The site on this antitermination protein from Moraxellaceae poses a mixed chemical problem. Its helices and loops set aromatic and aliphatic side chains among charged and polar ones, so an antibody Fv has to cover greasy surface without leaving buried polar groups unpaired.

Target: MGTDKRLHVLQVVNWKRFSAADWVIQYGVWLNTPTYGQAGAGGGDSSPLAVMIDKADTKKVRQATPIRPDLQINDIEARAVSKVLQEMLARIDLDESRCAWYLILRYEHEWTDKALSIMEQCTIPAARKKQKKALEYFKKRTGCL

Starting Fv: VH: QVQLQQSGADLVRPGASVKLSCTASGFRHKKQTLHWVKQRPEQGLEWIGRIEIVFGEEKYAPKFQDKATLTADTSSNTAYLQLSSLTSEDTAVYYCGRMGIDHSWGQGTTLTVSS VL: DIVMTQSQKLMSTSVGDRVSITCKASQIISNMFAWYQQKPGQSPKPLIYLIRFRHTGVPDRFTGSGSGTDFTLTINNVQSDDLADYFCLQENPLPWTFGAGTKLELK

Computed backbone of the complex, before any changes:
């Protein structure tokens, strides 16, 4: 029983440590912090959409590297966040599934609010509002702050 | 500009096992999820399964649960597809690929199962 | 499993024509939907992802549209280089499921 790590990942995380926003921010920090021995880590922004946006508005897309907060989560917590996002993505409820993709693009792939607004064909403030909606789904699944 | 490099073509006998590889490079962050697809001319494209390399977590299509085993080596960012108890039905081209916004596919590995 | 149906197996066209290839899902799916092109003896080539976004290097005469269960790949001003098999893919939920393909050929 205690040897099956998959069964316990979501159950051992204290979700009350952070808000939904802080959890996904920390997950993004964990993802972008290199680990010893991993080949190919640190590749550039080569997604087709990022390339398209870069060509259309290169100065805004390639602004200075964002300052990330210090990493405060461990591998178990990161795996738990990843699993929650995968479960959201697998939902038949298309609103939640789209919200999972939104969080993945924003935090896993570090898309800007501008890139998200272009994808959603909306204003930047409206894209930020969609981010808040996505975080509410995350909060519902985890019971975080 | 993720690049996926697959192992070379293989000719094997029925009843044997084979292990195909797919190495990812040029990725931006730790997490890499690699999917495996089988292509035969008459049956089209079939999803075998996927593995998340950094966590070693796999999922299989029901058809392939007893045929395929997915493993990963995090240090080399390589995923492996092992096919067991090979038959002529396993003769195909096998692709690894990425989902979502970066649809990078490997070059494919031709497997021929012949007596 | 979600069945992806491409009702037309073969379409004949002429250079300069406009062609629409359809794909229907057996239930409502998310925007994780893609179109692929494949020529004989070649690996599948990505054309469209997230229903409507062109992959790098894909000419703008290829457009994707649709939502819910009904999806369309439109090729404007067909060129001889566009003669190939075209198939759709739904990527979520798992398992991935592919359309059987639509072959585009010249009259």
């Amino acid at each position: 029983m205690g040897t099956d790590k998959r069964l316990h990942v979501l159950q051992v995380v204290n979700w009350k440590r952070f808000s939904a926003a802080d959890w996904v921010i920390q997950y993004g920090v964990w993802l972008n912090t290199p680990t010893y021995g991993q080949a190919g880590a640190g590749g550039g922004d080569s997604s087709p959409l990022a390339v398209m946006i870069d060509k259309a508005d290169t100065k805004k897309v390639r602004q200075a590297t964002p300052i990330r907060p210090d990493l405060q989560i461990n591998d178990i917590e990161a795996r738990a966040v990843s699993k929650v996002l995968q479960e959201m993505l697998a939902r038949i409820d298309l609103d939640e599934s789209r919200c999972a993709w939104y969080l993945i693009l924003r935090y896993e792939h570090e898309w800007t609010d501008k890139a998200l607004s272009i994808m959603e064909q909306c204003t930047i403030p409206a894209a930020r509002k969609k981010q808040k909606k996505a975080l509410e789904y995350f909060k519902k699944r985890t019971g975080c702050l | 500009q993720v690049q996926l490099q697959q192992s070379g073509a293989d000719l094997v006998r029925p009843g044997a096992s084979v292990k195909l590889s797919c190495t990812a490079s040029g990725f931006r962050h730790k997490k890499q999820t690699l999917h495996w697809v089988k292509q035969r001319p008459e049956q089209g494209l079939e999803w075998i399964g996927r593995i998340e390399i950094v966590f070693g977590e796999e999922k299989y299509a029901p058809k392939f649960q007893d045929k395929a085993t997915l493993t990963a080596d995090t240090s080399s960012n390589t995923a492996y597809l092992q096919l067991s108890s090979l038959t002529s039905e396993d003769t195909a081209v096998y692709y690894c690929g990425r989902m979502g916004i970066d649809h990078s596919w490997g070059q494919g590995t031709t497997l021929t199962v012949s007596s | 499993d979600i069945v992806m149906t491409q009702s037309q197996k073969l379409m004949s066209t002429s250079v300069g024509d406009r062609v629409s290839i359809t794909c229907k899902a057996s239930q409502i799916i998310s925007n994780m939907f893609a179109w692929y092109q494949q020529k004989p003896g070649q690996s599948p080539k990505p054309l469209i992802y997230l229903i409507r976004f062109r992959h790098t290097g894909v000419p703008d005469r290829f457009t994707g549209s649709g939502s819910g269960t009904d999806f369309t790949l439109t090729i404007n001003n067909v060129q001889s280089d566009d003669l190939a098999d075209y198939f759709c893919l739904q990527e979520n939920p798992l398992p991935w499921t592919f359309g059987a393909g639509t072959k585009l050929e010249l009259k």

All structures and outcomes here are computed predictions, plausible but untested by experiment. Numbering runs sequentially along each chain. Each step modifies the reference, the best design so far.

Step 1. Under heavy-chain K30W and G100K with light-chain N92F, predicted binding is worse. In the reference, heavy-chain K30 in CDR-H1 lies against target W30 and L31 and hydrogen-bonds to the backbone of W30 and T33. A rigid indole may be unable to copy that slender, polar-tipped reach, but the variant cannot be placed reliably, so the cause stays open. The starting design remains the reference.

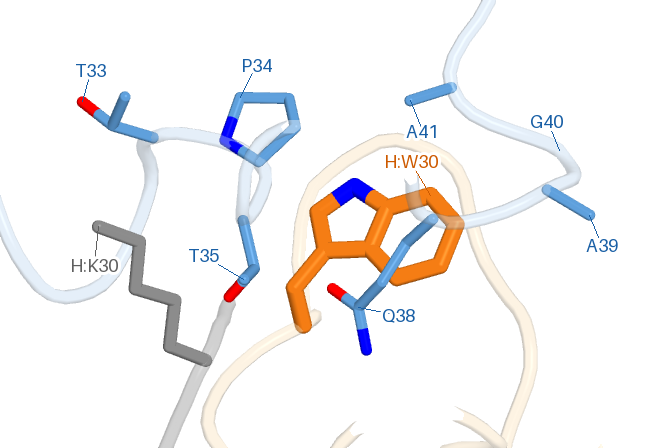
Heavy-chain K30W near target T33, P34 and T35, with the old side chain gray, the new one orange and target residues blue. Dashes in these pictures mark polar contacts in a single prediction; the text follows the consensus of the predictions, so the two can differ.

Step 2. In terms of predicted binding, heavy-chain R28Y and F55M with light-chain L50W are a large setback and are dropped. They remove the arginine that pairs with target E110 and the CDR-H2 ring that rests on target W30, R79 and S82, while adding bulk beside target M119. Any of these could hurt, and no dependable pose emerges to separate them.

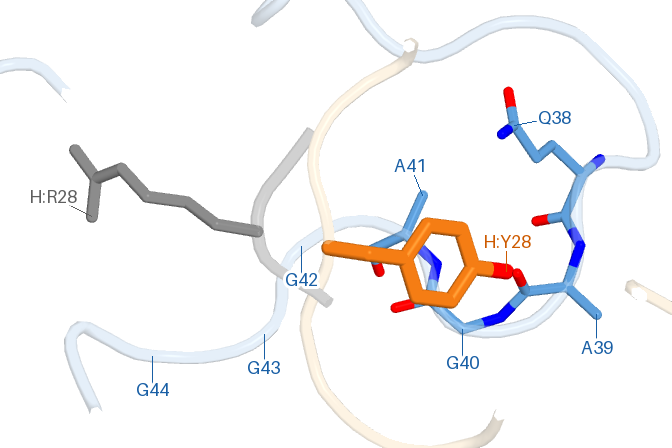
Heavy-chain R28Y, overlaid on the earlier pose, beside target Q38 through G44.

Step 3. Heavy-chain K30M and F55Y with light-chain R54L are expected to weaken binding. Methionine keeps much of lysine's length but lacks its ammonium group for bonding to the target backbone. Tyrosine adds a hydroxyl to a well-packed ring, while the light-chain arginine only grazes target P48 to begin with. The variant's placement is uncertain, so the heavy-chain replacements are only suspects. The reference stands.

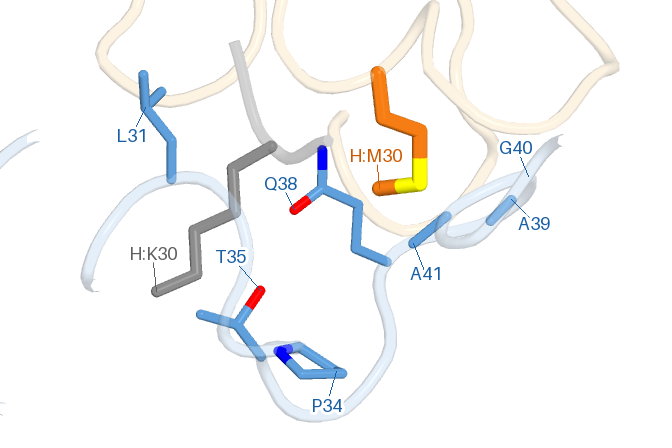
Heavy-chain K30M, overlaid on the earlier pose, near target L31, P34 and T35.

Step 4. Under heavy-chain H29S and K31L with light-chain M32N and N92S, modelled binding is worse. Serine gives up the histidine's packing against target L31, N32 and E108, and leucine cannot keep the lysine's salt bridge to E108. Light-chain N32 leaves target W101 and bonds to the backbone of target L89, which light-chain S92 no longer holds. The loss probably reflects thinner contact on both chains, and nothing is kept.

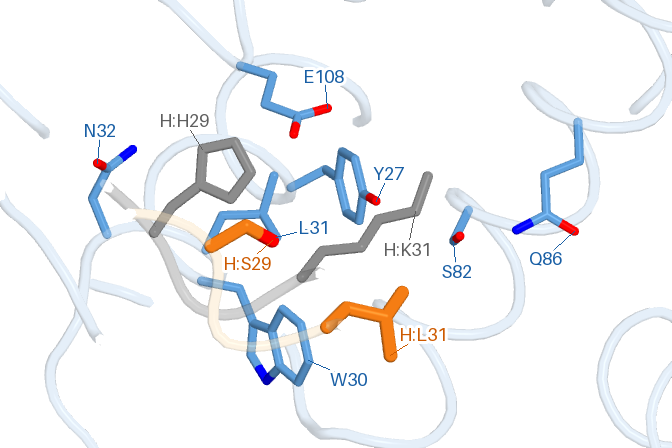
Heavy-chain K31L and H29S near target L31, N32 and E108.

Step 5. In terms of predicted binding, heavy-chain R28S with light-chain I28L, S30T and R52Y is neither a gain nor a loss. Removing the heavy-chain arginine ends both an attraction to target E110 and a repulsion from target R68, which may offset each other. The pose shifts, light-chain T30 takes over from position 28 against target L94, and light-chain Y52 loses the arginine's bond to the target M119 backbone. The reference is unchanged.

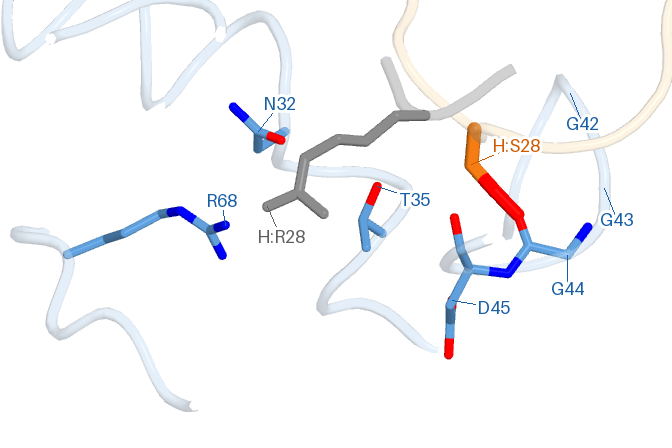
Heavy-chain R28S near target N32, T35 and R68.

Step 6. Heavy-chain K31L with light-chain R52S and N92A is expected to leave binding about as it is. The salt bridge to target E108 goes, as do hydrogen bonds to the target backbone at M119 and L89. In a shifted pose, light-chain A92 meets target A90, heavy-chain Q32 bonds to target Y27, and light-chain N31 bonds to the target L94 backbone. These gains may compensate, but the variant is not adopted.

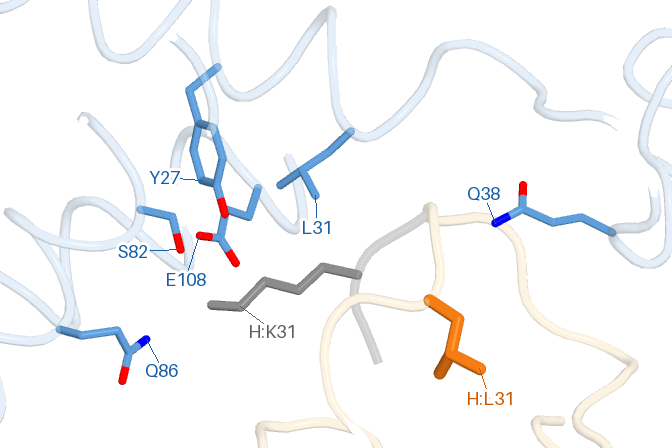
Heavy-chain K31L near target L31, Q38 and E108.

Step 7. Under heavy-chain E57T and light-chain P93L, computed binding is essentially unaffected. Threonine forfeits the CDR-H2 salt bridge to target R79, while the CDR-L3 leucine reaches target I92 and L94 as the Fv moves. This looks like an even trade of charge pairing for hydrophobic contact, and the reference stays.

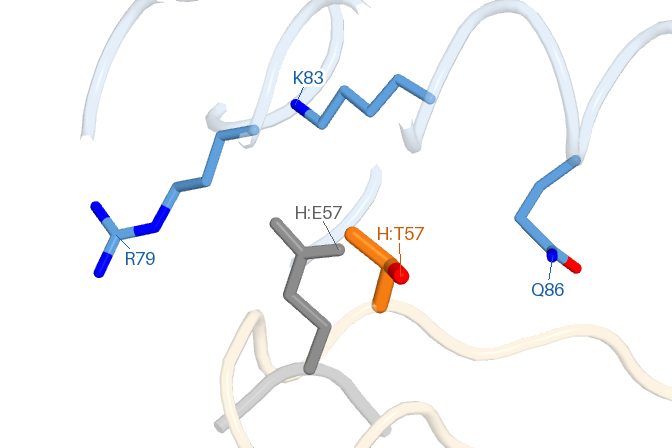
Heavy-chain E57T near target R79, K83 and Q86.

Step 8. In terms of predicted binding, light-chain S30N and N31L are an improvement over the reference. Both original CDR-L1 residues merely skim a target helix. The longer asparagine now hydrogen-bonds to target S97, and leucine lies against target R98, whose aliphatic stem can suit a nonpolar partner. Either or both could explain the gain, and both enter the reference.

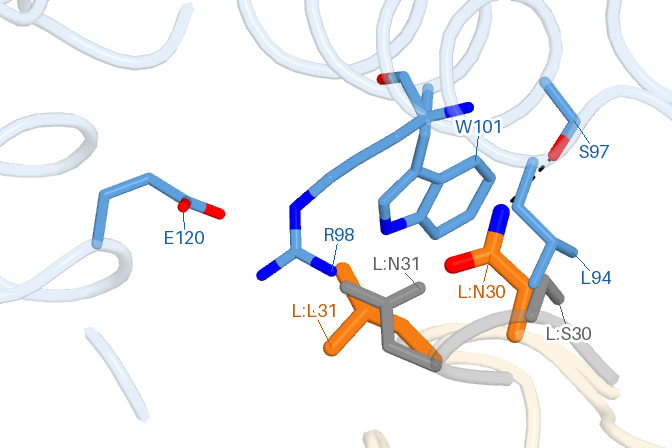
Light-chain S30N and N31L near target L94, S97, R98 and W101.

Step 9. Heavy-chain H29V, K31Y and F55E are expected to weaken binding greatly. They take away the histidine and lysine that engage target L31 and E108, and substitute a carboxylate for the ring against target W30. Nearby target R79 might seem to welcome glutamate, but the lost packing could outweigh that. Without a trustworthy pose this remains conjecture, and all are discarded.

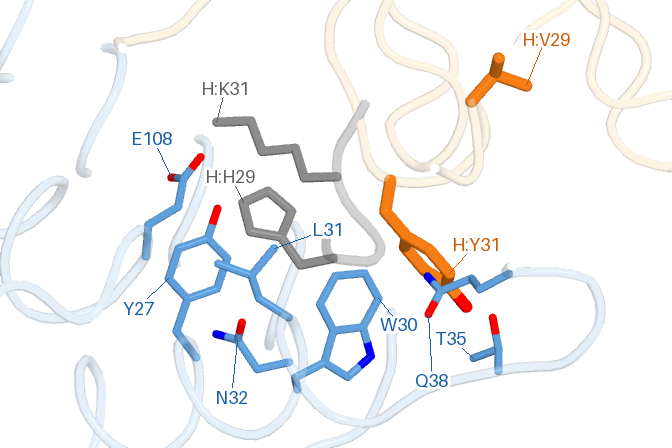
Heavy-chain K31Y and H29V, overlaid on the earlier pose, near target L31, N32 and E108.

Step 10. Under heavy-chain Q32R with light-chain M32N and F53V, predicted binding is about the same. Arginine reaches target T35 with a hydrogen bond where glutamine has no stable partner, and asparagine stays against target W101 while bonding to it. Valine, however, loses the phenylalanine's contact with target L49 and M119. Polar gains may balance lost packing, and the reference holds.

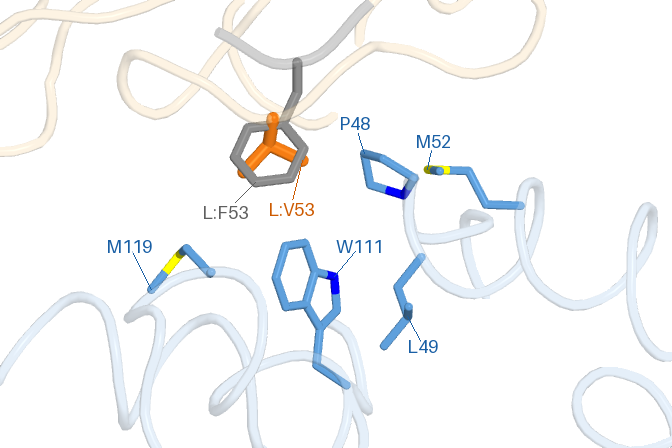
Light-chain F53V near target L49, W111 and M119.

Step 11. In terms of modelled binding, heavy-chain H29G, K31L, Q32R and I101V are an advance on the reference. Glycine and leucine give up their predecessors' hold on target L31 and E108, but the pose shifts and heavy-chain R32 takes over, lying against L31 and forming a salt bridge with E108. The smaller CDR-H3 valine keeps target H109 while releasing L105 and W111. Light-chain Y49 now meets that tryptophan, and heavy-chain N77, in the framework, bonds to target Q38 and the A39 backbone. Glycine's flexibility may permit this rearrangement, though no replacement is tested alone. All carry forward.

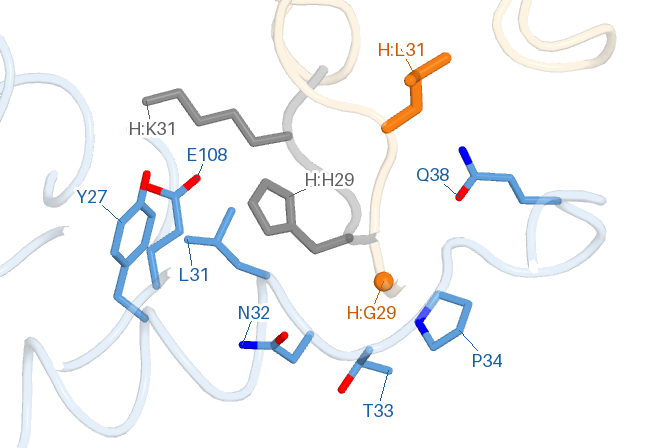
Heavy-chain H29G and K31L near target L31, Q38 and E108.

Step 12. Heavy-chain G100S with light-chain F53V and N92F is expected to improve binding. In CDR-L3, phenylalanine exchanges a hydrogen bond to the target L89 backbone for packing against target L89 and W101, a natural setting for an aromatic ring. Valine retains target M119 but lets go of V61 and W111, and serine makes no lasting target contact. Elsewhere, heavy-chain R28 regains its salt bridge to target E110, along with its closeness to R68. The new ring is a plausible contributor, although its presence in step 1 shows that it guarantees nothing. This variant becomes the reference.

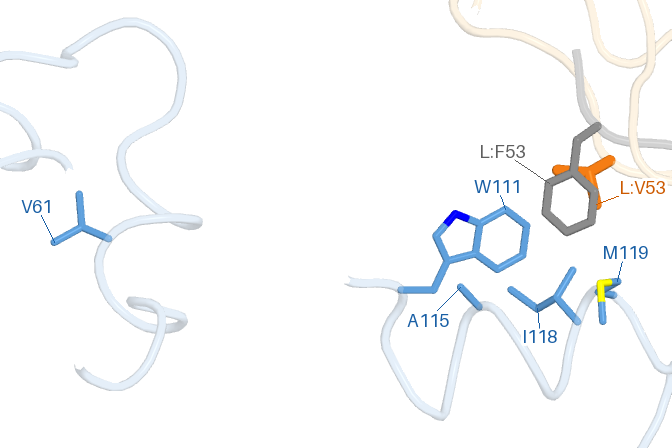
Light-chain F53V near target V61, W111 and M119.

Step 13. Under light-chain M32N and L94T, predicted binding is worse. Asparagine again touches and hydrogen-bonds to target W101, and light-chain position 94 has no steady partner before or after, so the local contacts do not explain the decline. Farther away, heavy-chain R32 and D102 lose hydrogen bonds to target L31 and H109, respectively, which suggests an indirect cost. Neither replacement is kept.

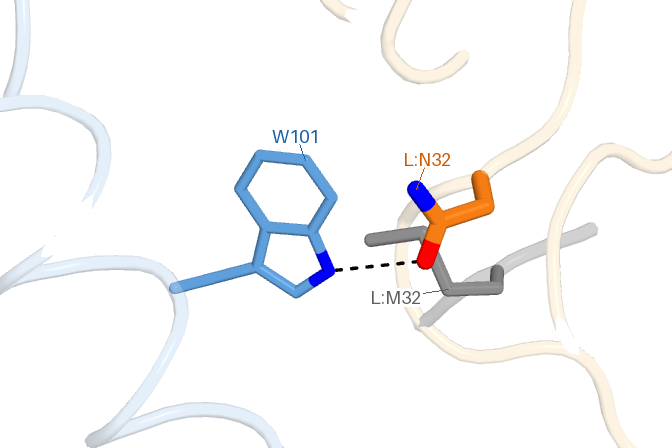
Light-chain M32N beside target W101.

Step 14. In terms of computed binding, heavy-chain F55W and light-chain M32L fall behind the reference. Tryptophan still meets target W30, R79 and S82 but loses A78. Leucine keeps contact with target W101, yet light-chain F92 no longer does, and heavy-chain R32 loses its bond to the target L31 backbone. Both replacements preserve hydrophobicity, so shape may be the difficulty. They are set aside.

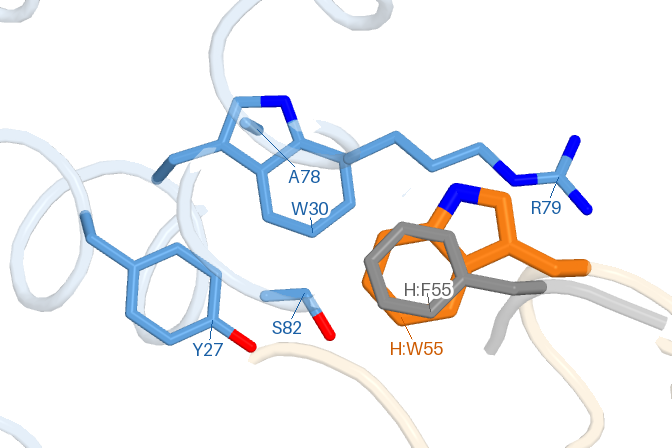
Heavy-chain F55W near target W30, A78, R79 and S82.

The best design overall is the one made in step 12, predicted to bind far better than the start and with a confidently modelled interface. It carries heavy-chain H29G, K31L, Q32R, G100S and I101V, and light-chain S30N, N31L, F53V and N92F.

Final Fv: VH: QVQLQQSGADLVRPGASVKLSCTASGFRGKLRTLHWVKQRPEQGLEWIGRIEIVFGEEKYAPKFQDKATLTADTSSNTAYLQLSSLTSEDTAVYYCGRMSVDHSWGQGTTLTVSS VL: DIVMTQSQKLMSTSVGDRVSITCKASQIINLMFAWYQQKPGQSPKPLIYLIRVRHTGVPDRFTGSGSGTDFTLTINNVQSDDLADYFCLQEFPLPWTFGAGTKLELK

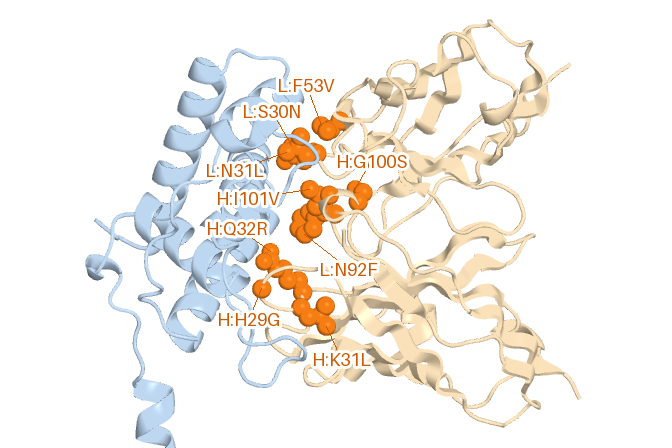
The whole final complex, with the target pale blue, the binder pale orange and side chains that differ from the start as orange spheres.

The predictions favor a binder that covers the surroundings of target W30 and W101 and supplies polar partners alongside. On the heavy chain, that means lysine at 30 to reach the target backbone, phenylalanine at 55 against target W30, and arginine at 32 to engage target L31 and E108, in company with glycine at 29 and leucine at 31. On the light chain, they favor asparagine at 30 for hydrogen bonds around target S97 and R98, and hydrophobic L31, M32 and F92 around target W101. Light-chain Y49, L50 and V53 together cover target W111 and M119.

The predictions argue against replacing heavy-chain K30 or F55, even with similar residues, and show no benefit in variants that replace light-chain M32. Salt bridges to target R79 and E110 appear more negotiable when other contacts compensate. Since every step combines replacements, these preferences apply most safely to the combinations modelled.